# A Nanobody on the Arg92–Leu120 Face of a TNase-like Domain

## The starting interface

The target is a TNase-like domain-containing protein from Burkholderiales, and the binder is a nanobody of 114 residues. Structures and outcomes here all come from computation; nothing has been tested at the bench. Residues are numbered sequentially along each chain, not by an antibody scheme.

Target sequence: MIEAALLCLVVGISDGDTIKVRCADQPQKVIRLAEIDAPEKAQAFGQRSKEMLSTLCFKKQAEIRPSTRDRYGRTVARVICTGTDANAAMVRSGMAWAYTRYLTDPKIQAMEIVAHRERLGLWADANPVPPWEWRKSHSKRS

Starting design: QVQLVETGGGLVQPGGSLRLSCTASGFTFSGLIWTWYRQAPGKQRELVAVIIVFFDQINYTDSVRGRFTISRDNTKNMVYLQMNSLKPEDTAVYYCNVFFNESWGQGTQVTVSS

The two are predicted to dock like this:
């Protein structure tokens, strides 16, 4: 499989770490933003996280830099929306967590530290629950 | 490259006020996150204030909350820091930055002394 960057139109925002794109003559595909994990829709800050990603990317051209596929077949990628690194911006604004299991860019983790120190977004909550922990307590309902 | 110019610093007595300005140039405007930092002699650079433009979310370090106000001009690449009730511990070089930029301007000196 060739890991070449693609220029695509963002045609949908599912949540704070998942977008739908249309790339040239290819079928629409779902892109999972690499190295971050956004609050779930039903979780605190879920809607605000989705709105942030929409502001960054919706109806904009995006450079998709794929790295792998997840167990659901989604392309996992770094996403650059009109010059803005959306993965980094989501973490730096406190709208997503750095997801260390697949973390290869230390700048993403550093941005989480800054967002936390600055009490941005989800870090305004004294005891924020990470999405992977939230899913464990809610997985049987969804 | 992004270039940042901080202005508005000076010498002021305790209890006084100053208004700092930050002008950014050399980038396509998408300034989502603007910050003010300060660095006193012998100390690390620390956050003063941050604004996320899209949500109008603003935060301050605890020592300046209620005394300082960050704002921006929606029509210009400019952010401001209104500093009221200044204290000697506010003495520092003040820097601004905007998300994605990794370089720093020269900063502007604020000195609060009687």
């Amino acid at each position: 499989m060739i890991e070449a960057a693609l220029l695509c139109l963002v045609v949908g925002i599912s949540d704070g770490d998942t977008i739908k794109v249309r790339c040239a003559d290819q079928p629409q595909k779902v892109i999972r933003l690499a190295e971050i994990d956004a609050p779930e829709k039903a979780q605190a800050f879920g809607q605000r996280s989705k709105e942030m990603l929409s502001t960054l990317c919706f109806k904009k051209q995006a450079e998709i830099r794929p790295s792998t596929r997840d167990r659901y077949g989604r392309t996992v990628a770094r996403v650059i929306c009109t010059g803005t690194d959306a993965n980094a911006a989501m973490v730096r604004s406190g709208m997503a967590w750095a997801y260390t299991r697949y973390l290869t860019d230390p700048k993403i983790q550093a941005m989480e530290i800054v967002a936390h120190r600055e009490r941005l977004g989800l870090w305004a909550d004294a005891n924020p629950v990470p999405p992977w922990e939230w899913r464990k307590s809610h997985s049987k309902r969804s | 490259q992004v270039q940042l110019v901080e202005t508005g610093g000076g010498l002021v007595q305790p209890g006084g006020s100053l208004r700092l300005s930050c002008t950014a140039s050399g980038f396509t405007f998408s300034g989502l996150i603007w910050t003010w930092y300060r660095q006193a002699p012998g100390k690390q650079r620390e956050l003063v204030a941050v604004i996320i433009v899209f949500f109008d979310q603003i935060n301050y370090t605890d020592s300046v909350r209620g005394r300082f106000t960050i704002s921006r001009d929606n029509t210009k690449n400019m952010v401001y820091l209104q500093m009221n009730s200044l204290k000697p511990e506010d003495t520092a070089v003040y820097y601004c930055n905007v998300f994605f930029n990794e370089s720093w301007g020269q900063g502007t000196q604020v000195t609060v002394s009687s």

The nanobody lies across target helices and the loop around Leu120. From its second loop (CDR2), Phe55 packs against target Glu51, Met52 and Met95, while Phe54 touches Thr55. Val50 and Ile52 meet Leu120, and Asn59 hydrogen-bonds to the backbone of Glu118. From the third loop (CDR3), Phe99 covers Ala88, Ala89, Arg92 and Met111. The first loop (CDR1) adds Leu32 and Ile33. Salt bridges join binder Asp62 to target Arg119 and binder Glu102 to target Lys107.

## The second loop, from Met52 to Leu120

Trial 1 puts isoleucine in place of Phe54. The variant is a better predicted binder and becomes the working design. Ile54 keeps the contact with target Thr55 and adds Met52, perhaps because a smaller nonpolar side chain settles more closely there. Neighbouring Phe55 also gains Arg48, though Ile33, Ile52 and Phe99 each lose a contact.

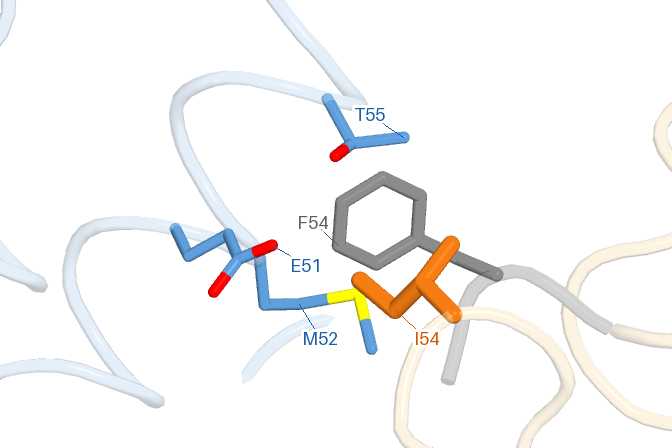
Isoleucine in place of Phe54 (old side chain gray, new one orange), with target Glu51, Met52 and Thr55 in blue. Each close-up shows one of several predicted models, with close polar atoms joined by dashes; only those that persist from model to model count as bonds in the text.

Trial 2 pairs aspartate in place of Thr28, in CDR1, with tyrosine in place of Phe100, in CDR3. Predicted binding is essentially unchanged, and the working design stays. Position 28 has no steady target contact either way. Phe100 packs on Thr84, Ala88, Ala89 and Met111; Tyr100 keeps Ala88 and Met111 and reaches Asp85. Its ring is still aromatic, which may be why little changes.

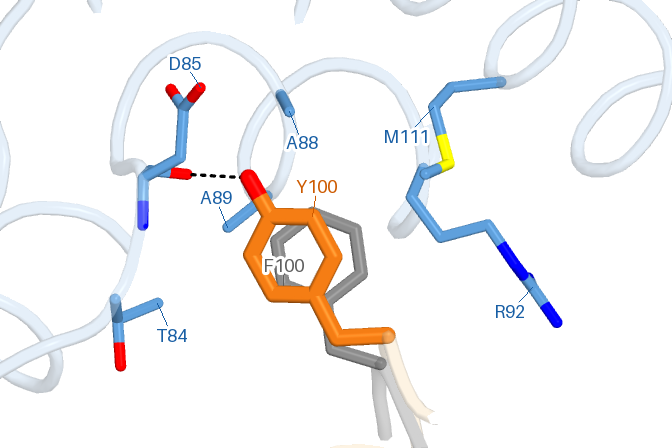
Tyrosine in place of Phe100, near target Thr84, Asp85, Ala88, Ala89, Arg92 and Met111.

Trial 3 makes three CDR2 swaps: leucine in place of Val50, glycine in place of Ile52 and arginine in place of Asn59. The modelled interaction becomes far weaker, so the swaps are dropped. Val50 and Ile52 had packed on Leu120, and Asn59 on Arg119 while bonding to the backbone of Glu118. The model finds no dependable placement for the variant, so there are no new contacts to read. Arginine so near target Arg119 may repel it, but the three effects cannot be separated.

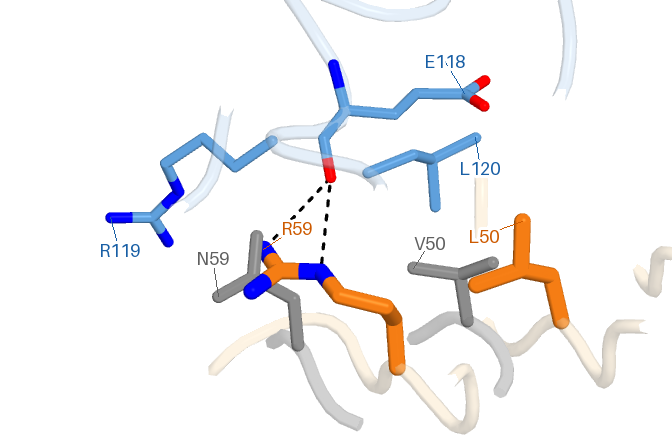
Arginine in place of Asn59 and leucine in place of Val50, beside target Glu118, Arg119 and Leu120.

Trial 4 combines aspartate in place of Thr28 with leucine in place of Ile52. This variant scores above the working design and replaces it. Asp28 again has no steady contact. Leu52 trades Leu120 for Ser93, while Val50 gains Glu118, Ile33 gains Arg92 and Gln57 gains a hydrogen bond to the backbone of Arg119. Tyr37 loses its bond to Glu118. Leucine's different branching may let the loop resettle, but the pair was tried together and the credit stays shared.

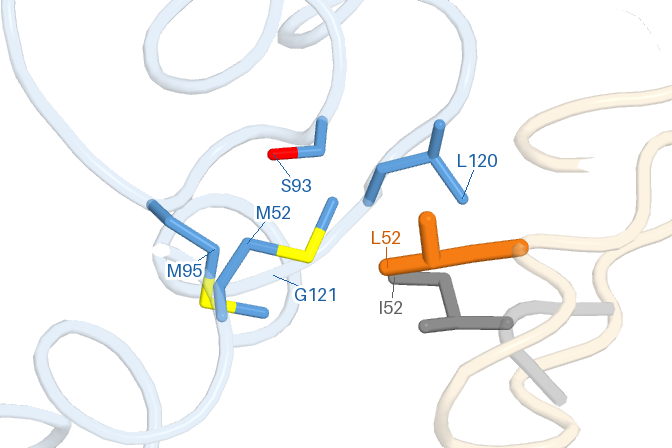
Leucine in place of Ile52, near target Met52, Ser93, Met95, Leu120 and Gly121.

Trial 5 brings asparagine in place of Val50 and tryptophan in place of Phe55. It is predicted to bind far more weakly, and the working design stands. Asn50 bonds to the backbone of Glu118 but gives up packing on Leu120, a likely cost of placing a polar group against a nonpolar one. Trp55 still packs on Arg48, Met52 and Met95 and hydrogen-bonds to Glu51. Leu52 and Ile54 lose Ser93 and Thr55. Which swap does more harm is unclear.

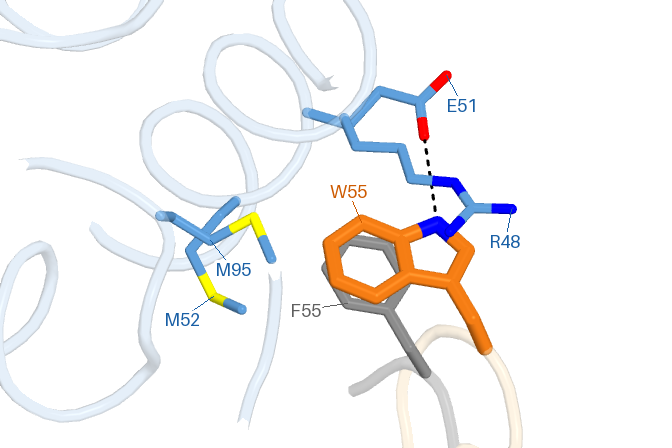
Tryptophan in place of Phe55, among target Arg48, Glu51, Met52 and Met95.

Trial 6 tests arginine in place of Ile54 together with tyrosine in place of Gln57. Predicted binding is far weaker, and neither swap is kept. Ile54 had packed on Met52 and Thr55; Gln57 had packed on Leu120 and bonded to the backbones of Arg119 and Gly121. No trustworthy pose emerges to show what replaces these contacts. A charged side chain is probably a poor partner for Met52, though tyrosine may share the blame.

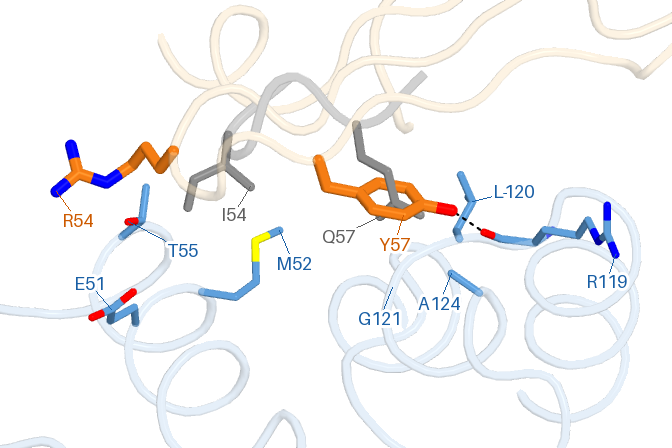
Tyrosine in place of Gln57 and arginine in place of Ile54, with target Glu51, Met52, Thr55, Arg119, Leu120, Gly121 and Ala124.

## The first and third loops around Arg92

Trial 7 places valine in place of Ile33, in CDR1. The variant scores level with the working design, which is retained. Ile33 packs on Arg92, Ser93 and Leu120; Val33 keeps all but Ser93. Both side chains are nonpolar and branched, so a small effect is unsurprising. Tyr37 regains its hydrogen bond to Glu118, and Leu52 now reaches Met52.

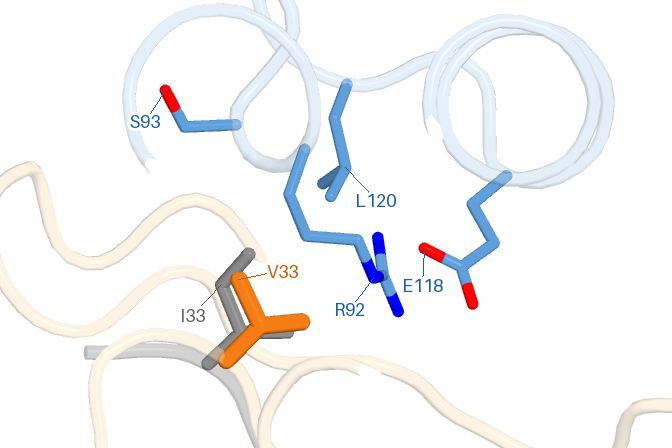
Valine in place of Ile33, near target Arg92, Ser93, Glu118 and Leu120.

Trial 8 sets leucine in place of Phe100. There is no real change in predicted binding, and the swap is not carried forward. Phe100 now packs on Arg92, Lys107, Ala110, Met111 and Val114; Leu100 holds Arg92 and Met111 and turns to Ala88 and Ala89. This edge of the interface seems to accept either nonpolar side chain.

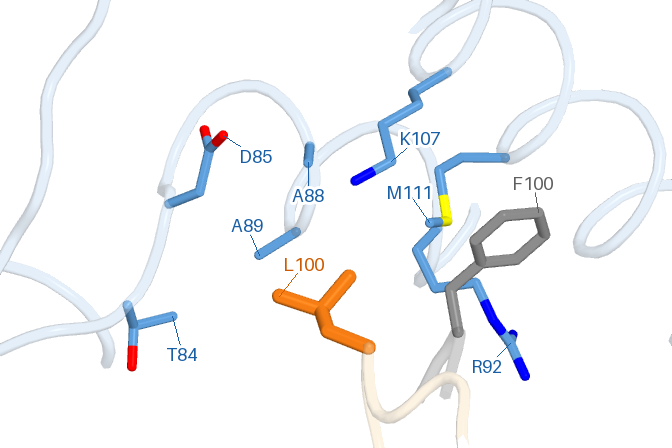
Leucine in place of Phe100, with target Thr84, Asp85, Ala88, Ala89, Arg92, Lys107 and Met111.

Trial 9 joins glutamine in place of Leu32, asparagine in place of Thr35 and serine in place of Gln57. It is a poorer predicted binder, and the working design remains. Gln32 exchanges light contact with Met52 and Ala89 for a brush with Thr84. Asn35 gains a hydrogen bond to Arg92, and Asp28 a salt bridge with Lys60. Ser57, however, has only a faint touch on Leu120 and none of glutamine's backbone bonds, probably because it is shorter. Asn59 also loses its bond to the backbone of Arg119. No single swap can be held responsible.

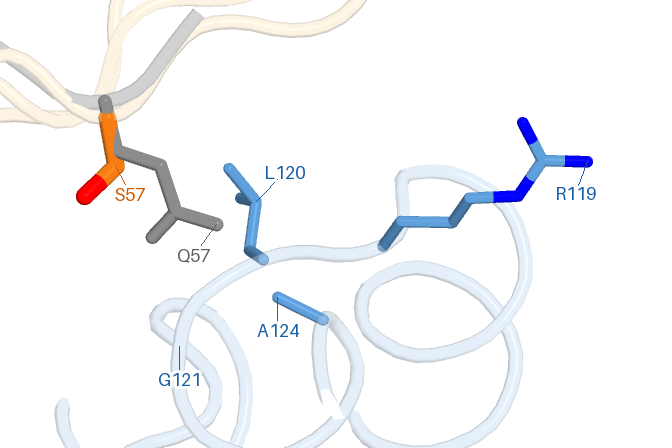
Serine in place of Gln57, near target Arg119, Leu120, Gly121 and Ala124.

## The tip of the second loop

Trial 10 returns to position 54, with aspartate in place of Ile54. The modelled interaction gets weaker, and isoleucine stays. Asp54 has no steady contact where Ile54 packed on Met52 and Thr55, which fits the poor match between a charged group and a nonpolar methionine. Tyr37 regains its bond to Glu118, but that does not rescue the score.

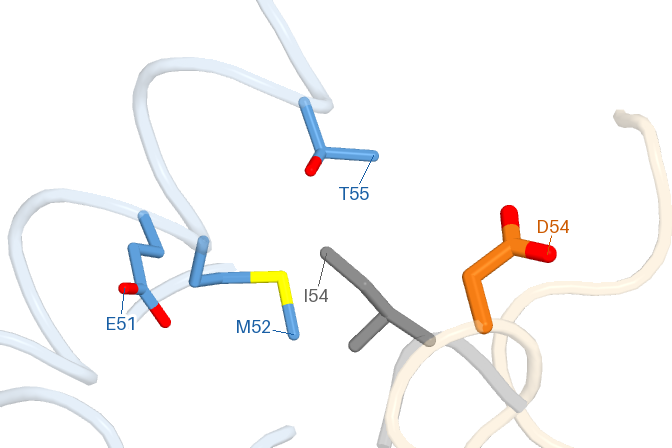
Aspartate in place of Ile54, beside target Glu51, Met52 and Thr55.

Trial 11 installs serine in place of Phe55. Alone, this swap makes predicted binding far weaker, and it is rejected. Phe55 packs on Arg48, Glu51, Met52 and Met95; Ser55 holds none of them. A small polar side chain probably cannot fill the space left by the ring.

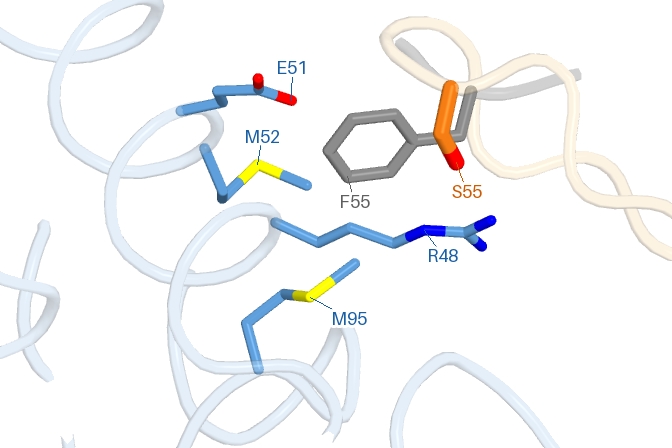
Serine in place of Phe55, with target Arg48, Glu51, Met52 and Met95.

## The first loop and its neighbours

Trial 12 has serine in place of Phe29. The score barely moves, and the working design is kept. Phe29 has no steady target contact, and Ser29 only grazes Thr84, so a small effect is plausible. Asn59 loses its bond to the backbone of Arg119 here too, this time without a clear penalty.

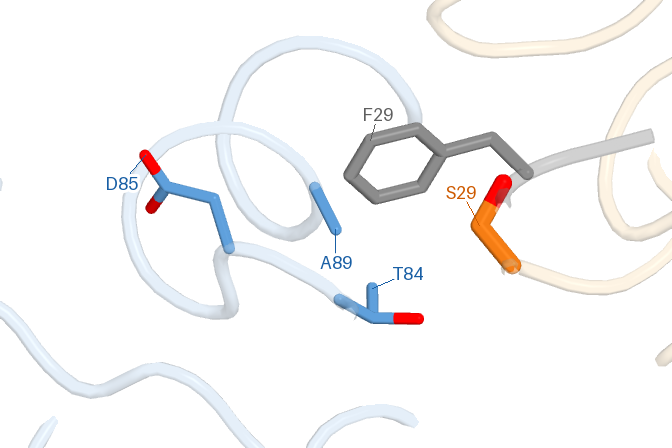
Serine in place of Phe29, near target Thr84, Asp85 and Ala89.

Trial 13 gathers leucine in place of Ile33, threonine in place of Gln57 and tryptophan in place of Asn59. It falls far below the working design, which is unchanged. Leu33 keeps only Arg92. Thr57 still packs on Leu120 but loses the backbone bonds to Arg119 and Gly121. Trp59 packs on Glu118 and bonds to the backbone of Arg117, instead of those of Glu118 and Arg119. Tryptophan's bulk may disturb this edge, but the trial does not isolate it.

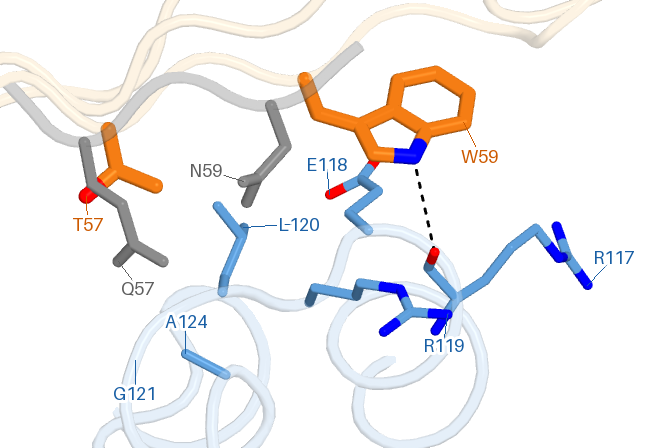
Tryptophan in place of Asn59 and threonine in place of Gln57, with target Arg117, Glu118, Arg119, Leu120, Gly121 and Ala124.

Trial 14 unites valine in place of Phe29, valine in place of Ile33 and serine in place of Thr35. The trio is predicted to bind more tightly and becomes the working design. Val29 makes no steady contact, Val33 keeps Arg92 and Leu120, and Ser35 only skims Glu118. Tyr37 bonds to Glu118 and Leu52 packs on Met52, just as when valine at 33 was tried alone without benefit. The contacts therefore do not explain the gain.

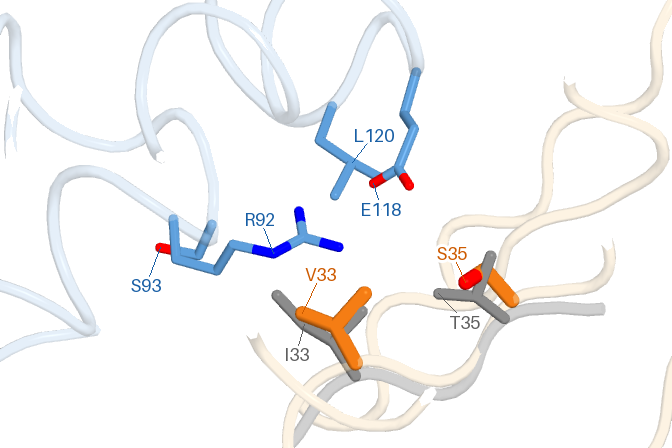
Valine in place of Ile33 and serine in place of Thr35, near target Arg92, Ser93, Glu118 and Leu120.

## Across the loops

Trial 15 mixes arginine in place of Val33, tyrosine in place of Val50 and valine in place of Phe55. Predicted binding drops sharply, and all three are discarded. The swaps replace side chains that packed on Arg92 and Leu120, on Glu118 and Leu120, and on the Met52–Met95 patch. The variant's placement is too uncertain to interpret. Arginine beside target Arg92 would bring like charges together, one possible factor among three.

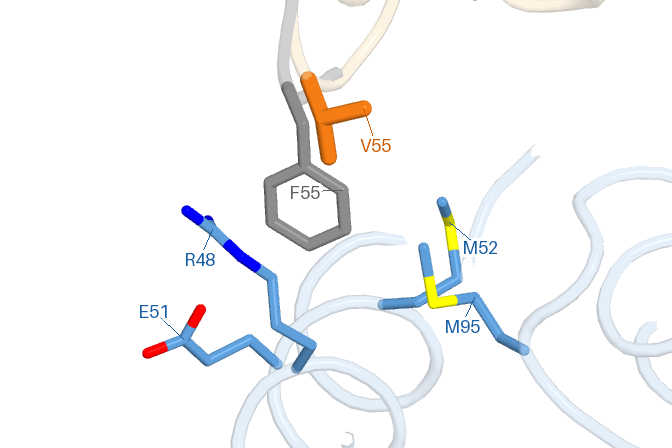
Valine in place of Phe55, laid onto the earlier design's pose, with target Arg48, Glu51, Met52 and Met95.

Trial 16 introduces phenylalanine in place of Leu52, tryptophan in place of Phe55 and arginine in place of Gln57. The variant scores below the working design and is set aside. The whole pose shifts. Phe52 packs on Met52 and Leu120, and Trp55 again bonds to Glu51, but Val33 loses both Arg92 and Leu120. Arg57 now lies against target Arg48, where like charges probably count against it. The separate contributions remain unknown.

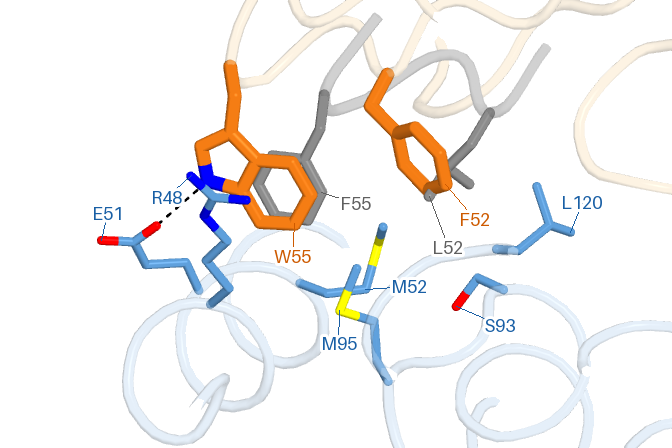
Tryptophan in place of Phe55 and phenylalanine in place of Leu52, near target Arg48, Glu51, Met52, Ser93, Met95 and Leu120.

Trial 17 features methionine in place of Ile54, aspartate in place of Asn59 and histidine in place of Phe99. The modelled interaction is far weaker, and the working design holds. Met54 keeps Met52 and Thr55. Asp59 gains a salt bridge with Arg119 but loses the bonds to the backbones of Glu118 and Arg119. His99 packs only on Ala89, though its own backbone still bonds to Arg92. Histidine's smaller, more polar ring may suit this nonpolar patch less well, but the swaps were tested only together.

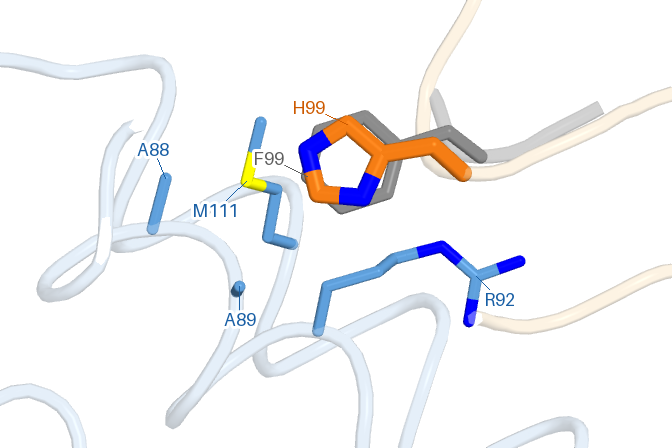
Histidine in place of Phe99, with target Ala88, Ala89, Arg92 and Met111.

## The assembled interface

The overall best is the design from trial 14, with Asp28, Val29, Val33, Ser35, Leu52 and Ile54. It is a far better predicted binder than the starting design.

Final design: QVQLVETGGGLVQPGGSLRLSCTASGFDVSGLVWSWYRQAPGKQRELVAVILVIFDQINYTDSVRGRFTISRDNTKNMVYLQMNSLKPEDTAVYYCNVFFNESWGQGTQVTVSS

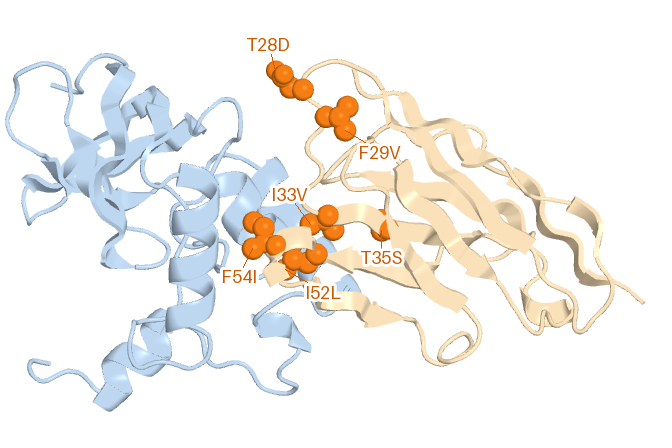
The whole final complex, with the target pale blue, the binder pale orange and the swapped side chains as orange spheres.

## What this target wants from a binder

The predictions favor a nonpolar CDR2 tip. Position 55 has the clearest case: phenylalanine covers Arg48, Glu51, Met52 and Met95, and serine alone is very costly. Tryptophan and valine there appear only in losing combinations. Position 54 favors isoleucine over phenylalanine and disfavors aspartate, each shown by a single swap; arginine and methionine failed only in company.

Toward Leu120, the evidence is shared among swaps. It supports keeping Val50, Leu52, Gln57 and Asn59: small or medium nonpolar groups at the first two, and uncharged polar ones that bond to the target's backbone at the others. Every replacement tried at 50, 57 or 59 came in a losing combination. Near Arg48, Arg92 and Arg119, added arginines are best avoided, though none was tested alone.

At position 33, isoleucine and valine are interchangeable on their own. Phe99 looks worth keeping over Ala88, Ala89, Arg92 and Met111, while position 100 tolerates leucine and probably tyrosine. Finally, a new hydrogen bond or salt bridge is no guarantee: several weaker variants gained one while losing packing or backbone bonds elsewhere.